Student: The target is a GNAT superfamily N-acetyltransferase from Actinomycetes.

Target sequence: MSLRIVRARPEDAFIVAALSLQFAIAVDGSREDGYLDRAAEHWVRHRGQLPTWFAERDGAHAGYLQASLSPTTTWPGVADGSRGQLWIHSMFVASDHRRAGVGSALLSACEIWANEAGIGVIRLRCEAGAEQFYDAAGYASAREVREKRLRPLR

Starting binder: MKESPELKRLKREFNEKVAELRASGKNPEIVESIADYAQRVHNAFAPVSESDSDVETMERIMREAIRKLES

Predicted starting complex, target first:
């Protein structure tokens, strides 16, 4: 019955891979033969830079959150307390678990971990329709992000 | 979730081994940890597993789980 948020450990690699695939299918229907192995291996190789959480309820995975950890630079008058910056690039809640606090619980777990790790800033690109959710969680609008694609996605 | 005859056999073997170890009372924390992991992976794979390669991946995961129960 209760919702549990788990930070993914190396032994959870296939759970991370499966949730990544579930998210990709939900976003645009993407599939790949052998993806579960490729995604698990990739995540294990890069896990120090890809902190991941998943939500468990009633023996099922209700959602997951994955972020990228990268260094920050220095600035005059700003303390060097930050271990880096965190970009949330995947936030997924399964459709039958929506409006049950799963997204907030995932975000809170990530924020608690980031604070304990000394991370000074969390960023994300807010998808259409999620503005009120992130506003309520204390995420402010920030400077415009600009993007140039050097390679096609597909 | 797509299953092969081999995957069905491995799941049956795994379940039988877990039941045996539970009855024996040996290493209950380890046994429950392995059983919990197997269930969590199954639940994560079920909505997305389609291809023969997905089934083969699950077969490999189950063989490793059985091996850990036996060590």
């Amino acid at each position: 019955m209760s919702l549990r948020i788990v930070r993914a450990r190396p032994e959870d690699a296939f759970i991370v891979a499966a949730l990544s695939l579930q998210f990709a299918i939900a976003v645009d229907g993407s599939r790949e033969d052998g993806y579960l192995d490729r995604a698990a291996e990739h995540w294990v190789r890069h896990r120090g830079q890809l902190p991941t959480w998943f939500a468990e309820r009633d023996g099922a995975h209700a959602g997951y959150l994955q972020a990228s950890l990268s260094p920050t630079t220095t600035w005059p008058g700003v303390a060097d307390g930050s271990r880096g910056q965190l970009w949330i690039h995947s936030m997924f809640v399964a459709s039958d678990h929506r409006r049950a606090g799963v997204g907030s619980a995932l975000l809170s777990a990530c924020e608690i971990w980031a604070n304990e790790a000394g991370i000074g800033v969390i960023r994300l690109r807010c998808e259409a329709g999620a503005e009120q959710f992130y506003d309520a969680a204390g995420y402010a609008s920030a400077r415009e992000v600009r993007e140039k694609r050097l390679r096609p996605l597909r | 979730m797509k299953e092969s005859p081999e995957l069905k056999r491995l799941k049956r073997e795994f379940n039988e081994k877990v039941a045996e170890l539970r009855a024996s009372g040996k290493n209950p924390e380890i046994v429950e940890s392995i059983a919990d992991y197997a269930q969590r992976v199954h639940n994560a794979f079920a909505p997305v597993s389609e291809s023969d390669s997905d089934v083969e991946t699950m077969e490999r995961i189950m063989r490793e789980a059985i091996r850990k129960l036996e060590s």

All structures and binding effects discussed here are computed predictions rather than measurements.

What does F45->Y + D54->I do to the binder in the first round?

Tutor: Predicted binding is greatly reduced. In the parent sequence, F45 in helix 2 rests against the target's F14, A18 and L36, and D54 in helix 3 also touches L36. The variant cannot be placed reliably on the target, so its contacts are unknown, and neither replacement can be blamed alone.

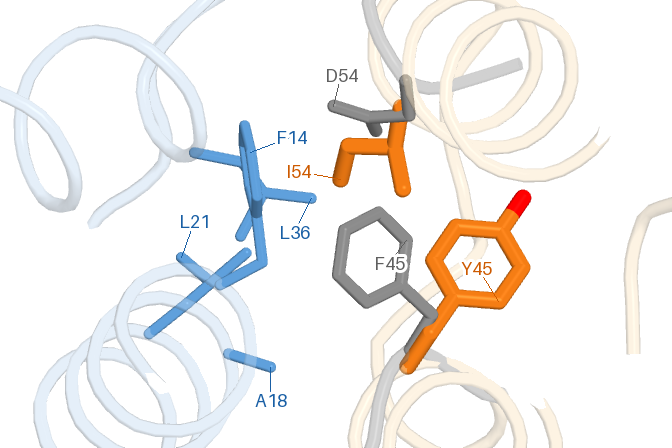
F45->Y + D54->I near target F14, A18, L21 and L36, with old side chains gray, new ones orange and target residues blue. The close-ups each come from a single predicted structure, whose polar contacts are dashed; the text counts only contacts that most of the models share.

Student: What about I61->V?

Tutor: It ranks lower. Both side chains reach from helix 3 to the target's F14, but valine is one carbon smaller and probably covers the aromatic ring less well.

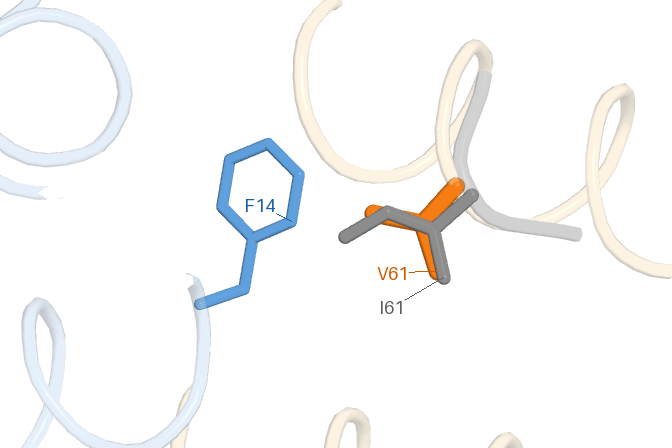
I61->V beside target F14.

Student: And reversing a charge with R40->E?

Tutor: The modelled interaction gets weaker. R40, in helix 2, forms salt bridges with the target's D12 and E56 and lies against I15, F54 and E56. Glutamate touches H61 instead and puts a negative charge near E56, while binder V41 and A44 lose I15. The acidic partners seem to matter more than arginine's closeness to the target's positive R4 and R9.

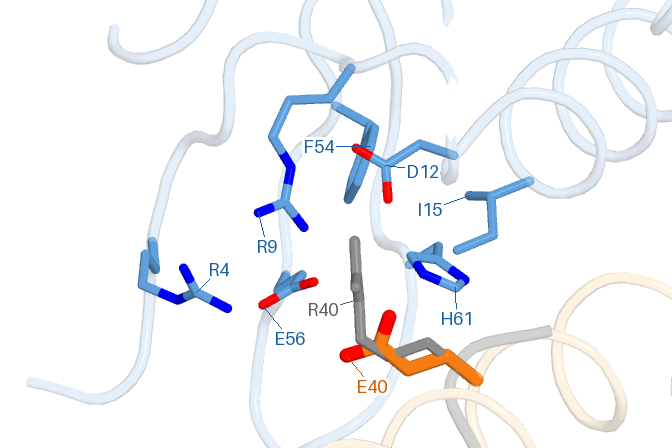
R40->E among target R4, R9, D12, I15, F54, E56 and H61.

Student: How does F45->Y + E50->N fare?

Tutor: It is a poorer predicted binder. Y45 keeps the target's L36 but loses F14 and A18. In the binder's loop, neutral N50 still touches target R31 but lacks glutamate's salt bridge. Either loss could matter, despite new hydrogen bonds from binder A44 and D54.

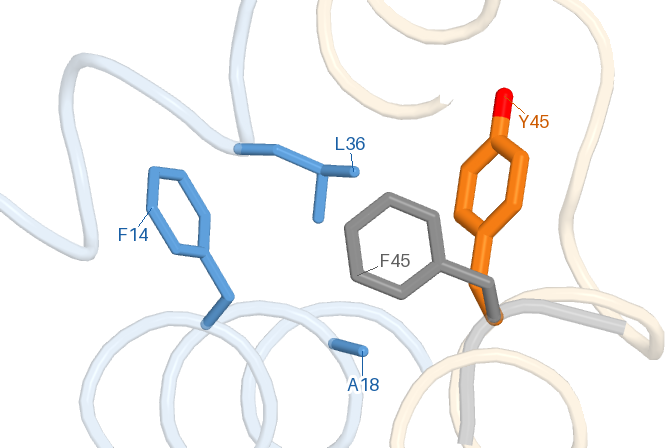
F45->Y with target F14, A18 and L36.

Student: What happens with P47->A?

Tutor: The predicted effect is negative. Either loop residue only grazes the target's Q22. Elsewhere, binder V48 gains target L36 and A44 loses I15. Proline restricts the backbone, so it may help by shaping the loop.

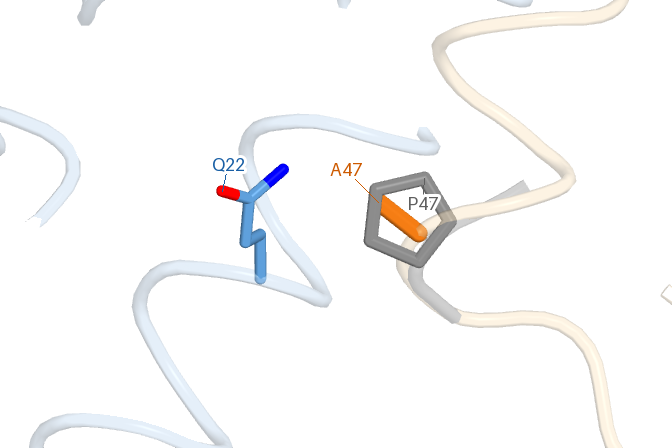
P47->A near target Q22.

Student: And M58->L?

Tutor: Predicted binding is essentially unchanged. Neither hydrophobic side chain makes a lasting target contact from this helix 3 position. The starting design remains the parent sequence.

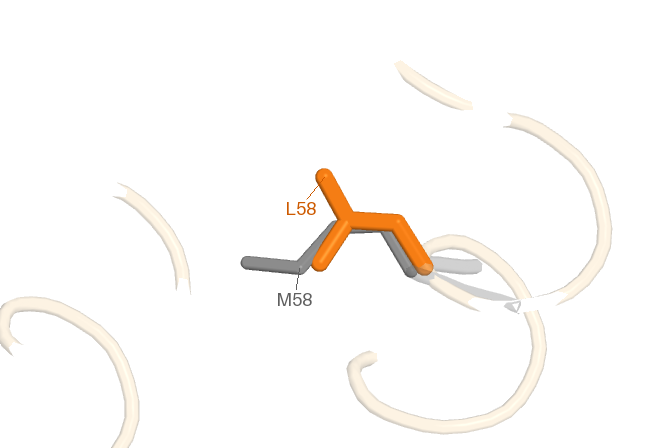
M58->L, with no target residue close enough to show.

Student: What comes of N43->H + S49->L?

Tutor: Predicted binding is improved, and this becomes the parent sequence. In helix 2, N43 hydrogen-bonds to the backbone of target G59, whereas H43 lies against A60 and H61 and bonds to the H61 backbone. Binder R40 also gains H61, P47 settles against Q22, and A44 trades I15 for a backbone hydrogen bond with Q22, though S53 loses its bond to D33.

Histidine offers both a flat surface and polar atoms, which may suit this strand. Loop position 49 has no stable target contact either way, but leucine could act indirectly, so the credit belongs to the pair.

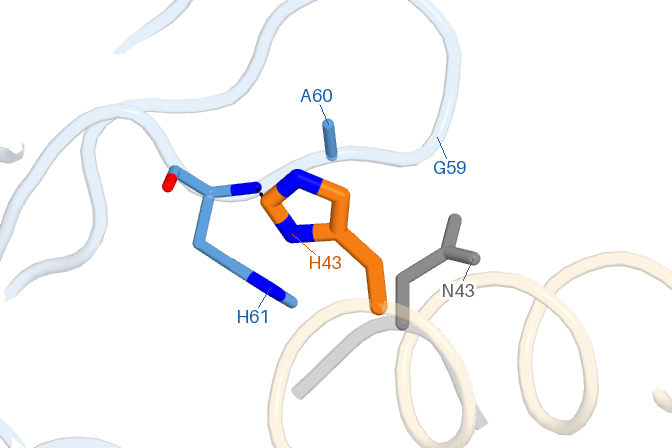
N43->H beside target G59, A60 and H61.

Student: On that new parent sequence, what does S51->N + I61->S do?

Tutor: It ranks much lower. N51, in the loop, preserves the hydrogen bond to target D33. S61 still touches F14, but a small polar group is a poor match for that ring, a reading consistent with I61->V. Binder R40 also loses its D12 salt bridge and I15 contact, so the cause is not isolated.

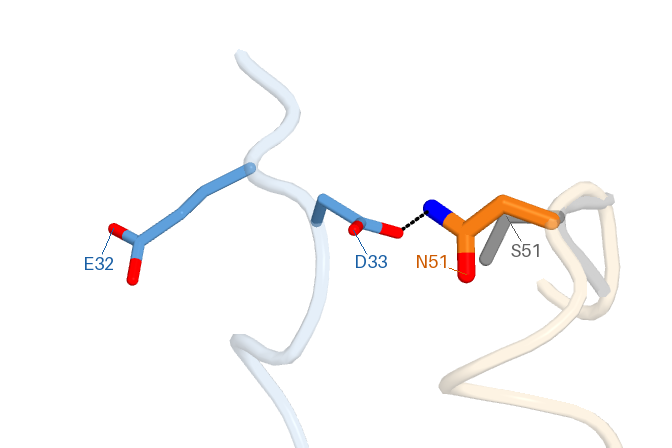
S51->N near target E32 and D33.

Student: What about D54->Y alone?

Tutor: The modelled interaction gets far weaker. Tyrosine retains the target's L36, adds L21 and hydrogen-bonds to the E32 backbone, but binder V48 loses Q22 and I25. The bulky ring may displace the loop, and it also removes a negative charge near target R31.

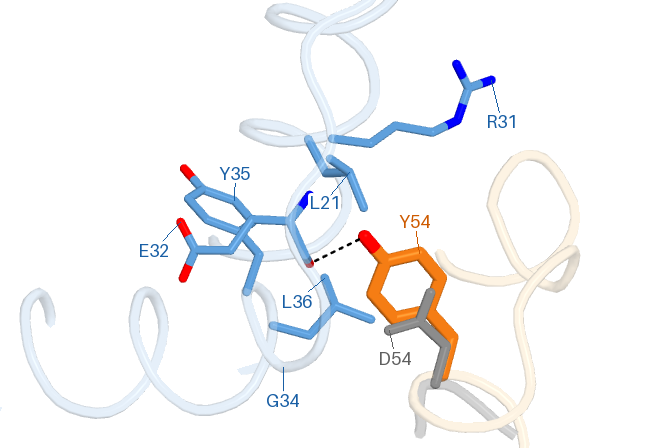
D54->Y among target L21, R31, E32, G34, Y35 and L36.

Student: And F45->Y + S51->A?

Tutor: Predicted binding is reduced. Here Y45 keeps the target's F14, A18 and L36 and adds a hydrogen bond to the F14 backbone. A51 touches D33 but cannot form serine's hydrogen bond. Each Y45 design so far ranks lower, hinting that this nonpolar patch dislikes a hydroxyl, but each also carries another replacement.

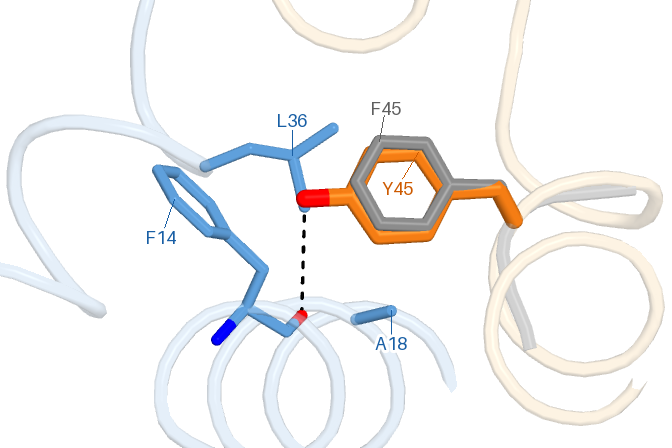
F45->Y against target F14, A18 and L36.

Student: What is the result of A44->T + F45->G?

Tutor: The predicted effect is strongly negative, and no dependable bound structure emerges. Glycine removes the ring that covers target F14, A18 and L36. Threonine adds a branched side chain where A44's backbone bonds to Q22. Both suit helices less well than alanine, but their effects cannot be separated.

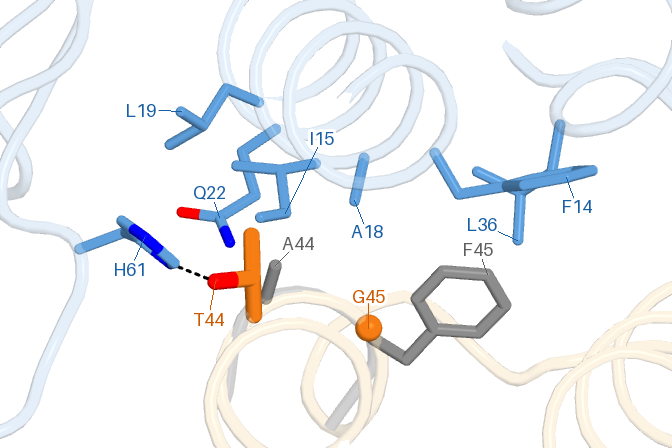
A44->T + F45->G near target F14, I15, A18, L19, Q22, L36 and H61.

Student: How about Q39->H?

Tutor: It ranks about level with the parent sequence, which stays. This helix 2 residue exchanges a hydrogen bond to the target's D58 backbone for one to G59, which it also touches, while binder R40 loses G59. That looks like an even trade.

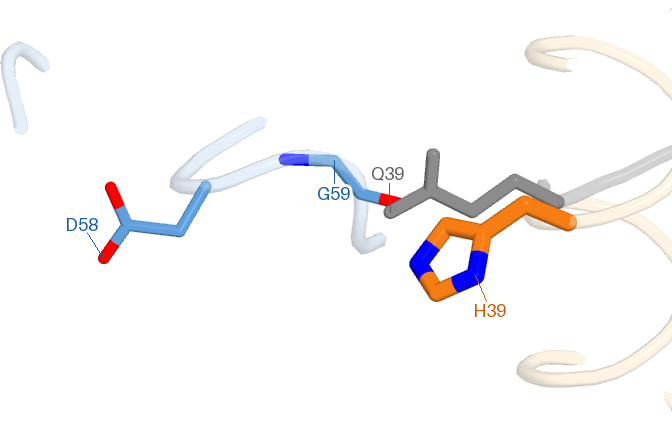
Q39->H beside target D58 and G59.

Student: What does V48->A do?

Tutor: It makes a much poorer predicted binder. From the loop, V48 nestles against the target's L21, Q22 and I25, and its backbone hydrogen-bonds to R31. Alanine keeps that bond and L21 but no longer reaches Q22 or I25, presumably leaving the site underfilled.

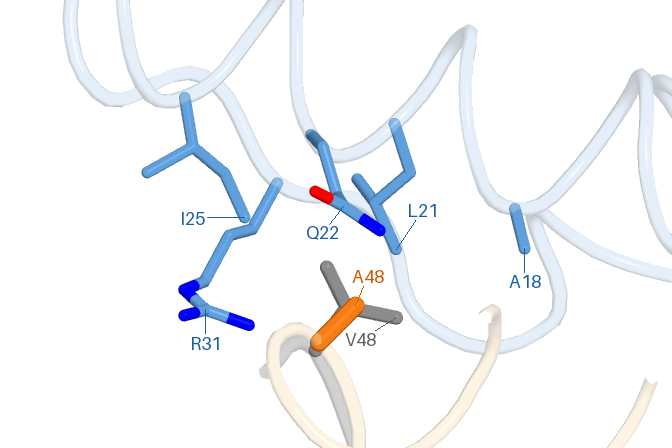
V48->A among target A18, L21, Q22, I25 and R31.

Student: And V48->N?

Tutor: Predicted binding is sharply reduced. Asparagine reaches the target's L21 and I25 but loses Q22 and the backbone bond to R31. Its polar amide probably sits badly between hydrophobic side chains. Together with alanine, this suggests that the site needs both bulk and nonpolar character.

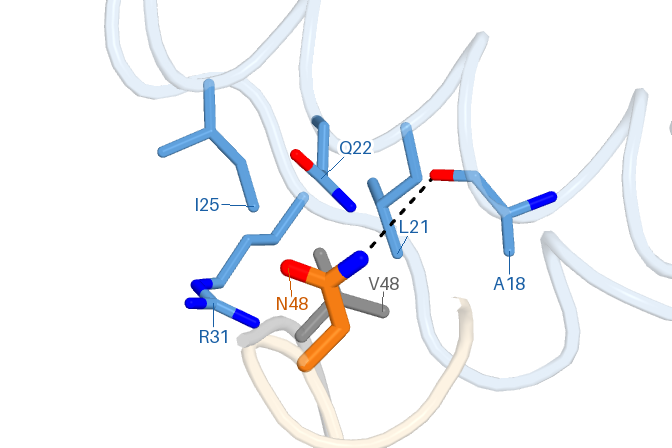
V48->N with target A18, L21, Q22, I25 and R31.

Student: What happens with R40->F?

Tutor: The design ranks lower. The ring lies along the target's E56, G59, A60 and H61, but the I15 contact and the salt bridges to D12 and E56 disappear. As with glutamate, other contacts apparently cannot make up for the positive charge.

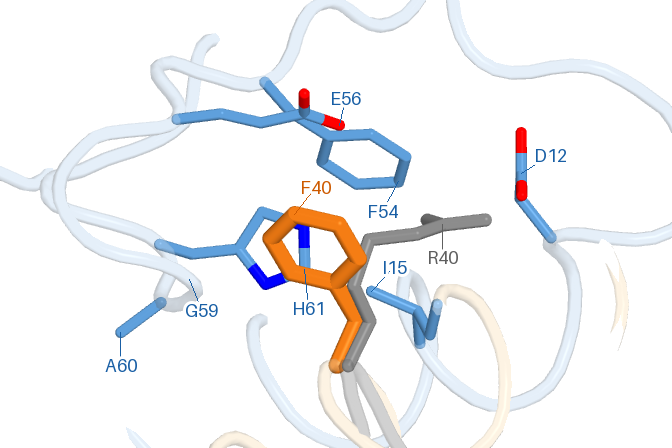
R40->F among target D12, I15, F54, E56, G59, A60 and H61.

Student: And P47->V?

Tutor: The modelled interaction gets much weaker. Valine still touches the target's Q22, so that contact does not explain the drop. Binder V48 shifts from I25 toward L36. Alanine at 47 also brings V48 against L36, which suggests that proline positions its neighbor.

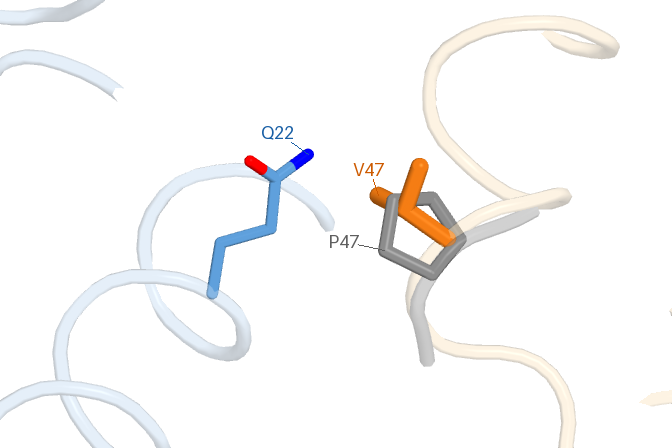
P47->V beside target Q22.

Student: What about D54->E?

Tutor: The predicted effect is positive, and this design becomes the parent sequence. Glutamate keeps the target's L36 and adds a salt bridge with R31. Its extra methylene plausibly gives the charge enough reach without tyrosine's bulk. Nearby, binder S53 takes over from S51 in hydrogen-bonding to D33.

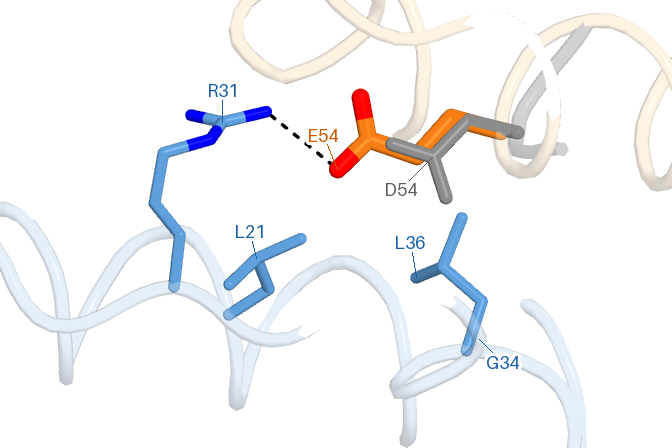
D54->E with target L21, R31, G34 and L36.

Student: And Y37->H?

Tutor: Predicted binding is about the same, so Y37 stays. In helix 2, tyrosine leans on the target's I15, whereas histidine hydrogen-bonds to the E11 backbone. Binder S53 also loses its D33 bond. The gains and losses seem to balance.

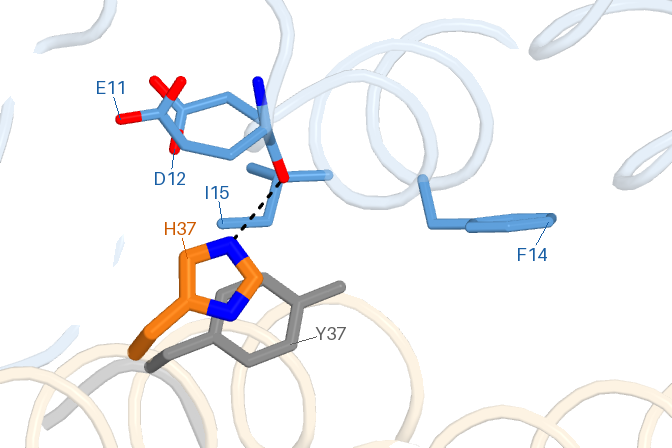
Y37->H near target E11, D12, F14 and I15.

Student: Which design is best overall?

Tutor: The one carrying N43->H + S49->L + D54->E. It ranks higher than the start, and its interface is predicted with confidence.

Final binder: MKESPELKRLKREFNEKVAELRASGKNPEIVESIADYAQRVHHAFAPVLESDSEVETMERIMREAIRKLES

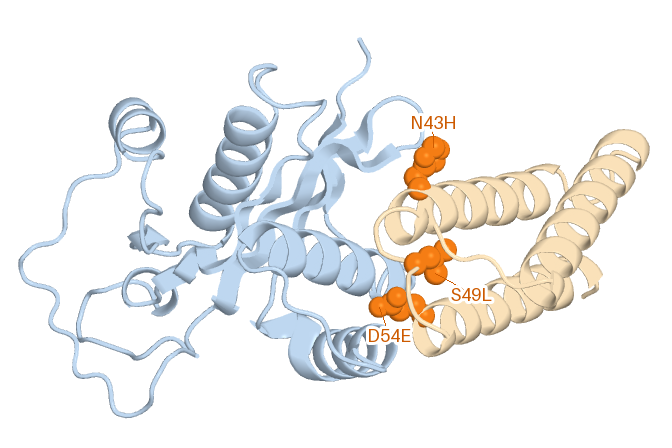
The final complex, with the target pale blue, the binder pale orange and side chains that differ from the start as orange spheres.

Student: What does this target want from a binder?

Tutor: The predictions favor a closely fitted hydrophobic center. Binder F45 covers target F14, A18 and L36, I61 adds to the cover of F14, and Y37 and V41 meet I15. V48 fills the site at L21, Q22 and I25, apparently held there by P47.

Around that center, they favor complementary charges: binder R40 for target D12 and E56, E50 and the longer acid E54 for R31, and R60 for D37. Binder S53 and T57 add hydrogen bonds to D33 and D37, though positions 53, 57 and 60 are never varied. H43, beside target A60, is favored together with L49. Positions 37, 39 and 58 tolerate the replacements tried.

The predictions argue against shrinking I61, a small or polar residue at 48, replacing P47, losing the positive charge at 40 and a bulky ring at 54. Replacing F45 also looks unfavorable, although that evidence comes only from paired replacements.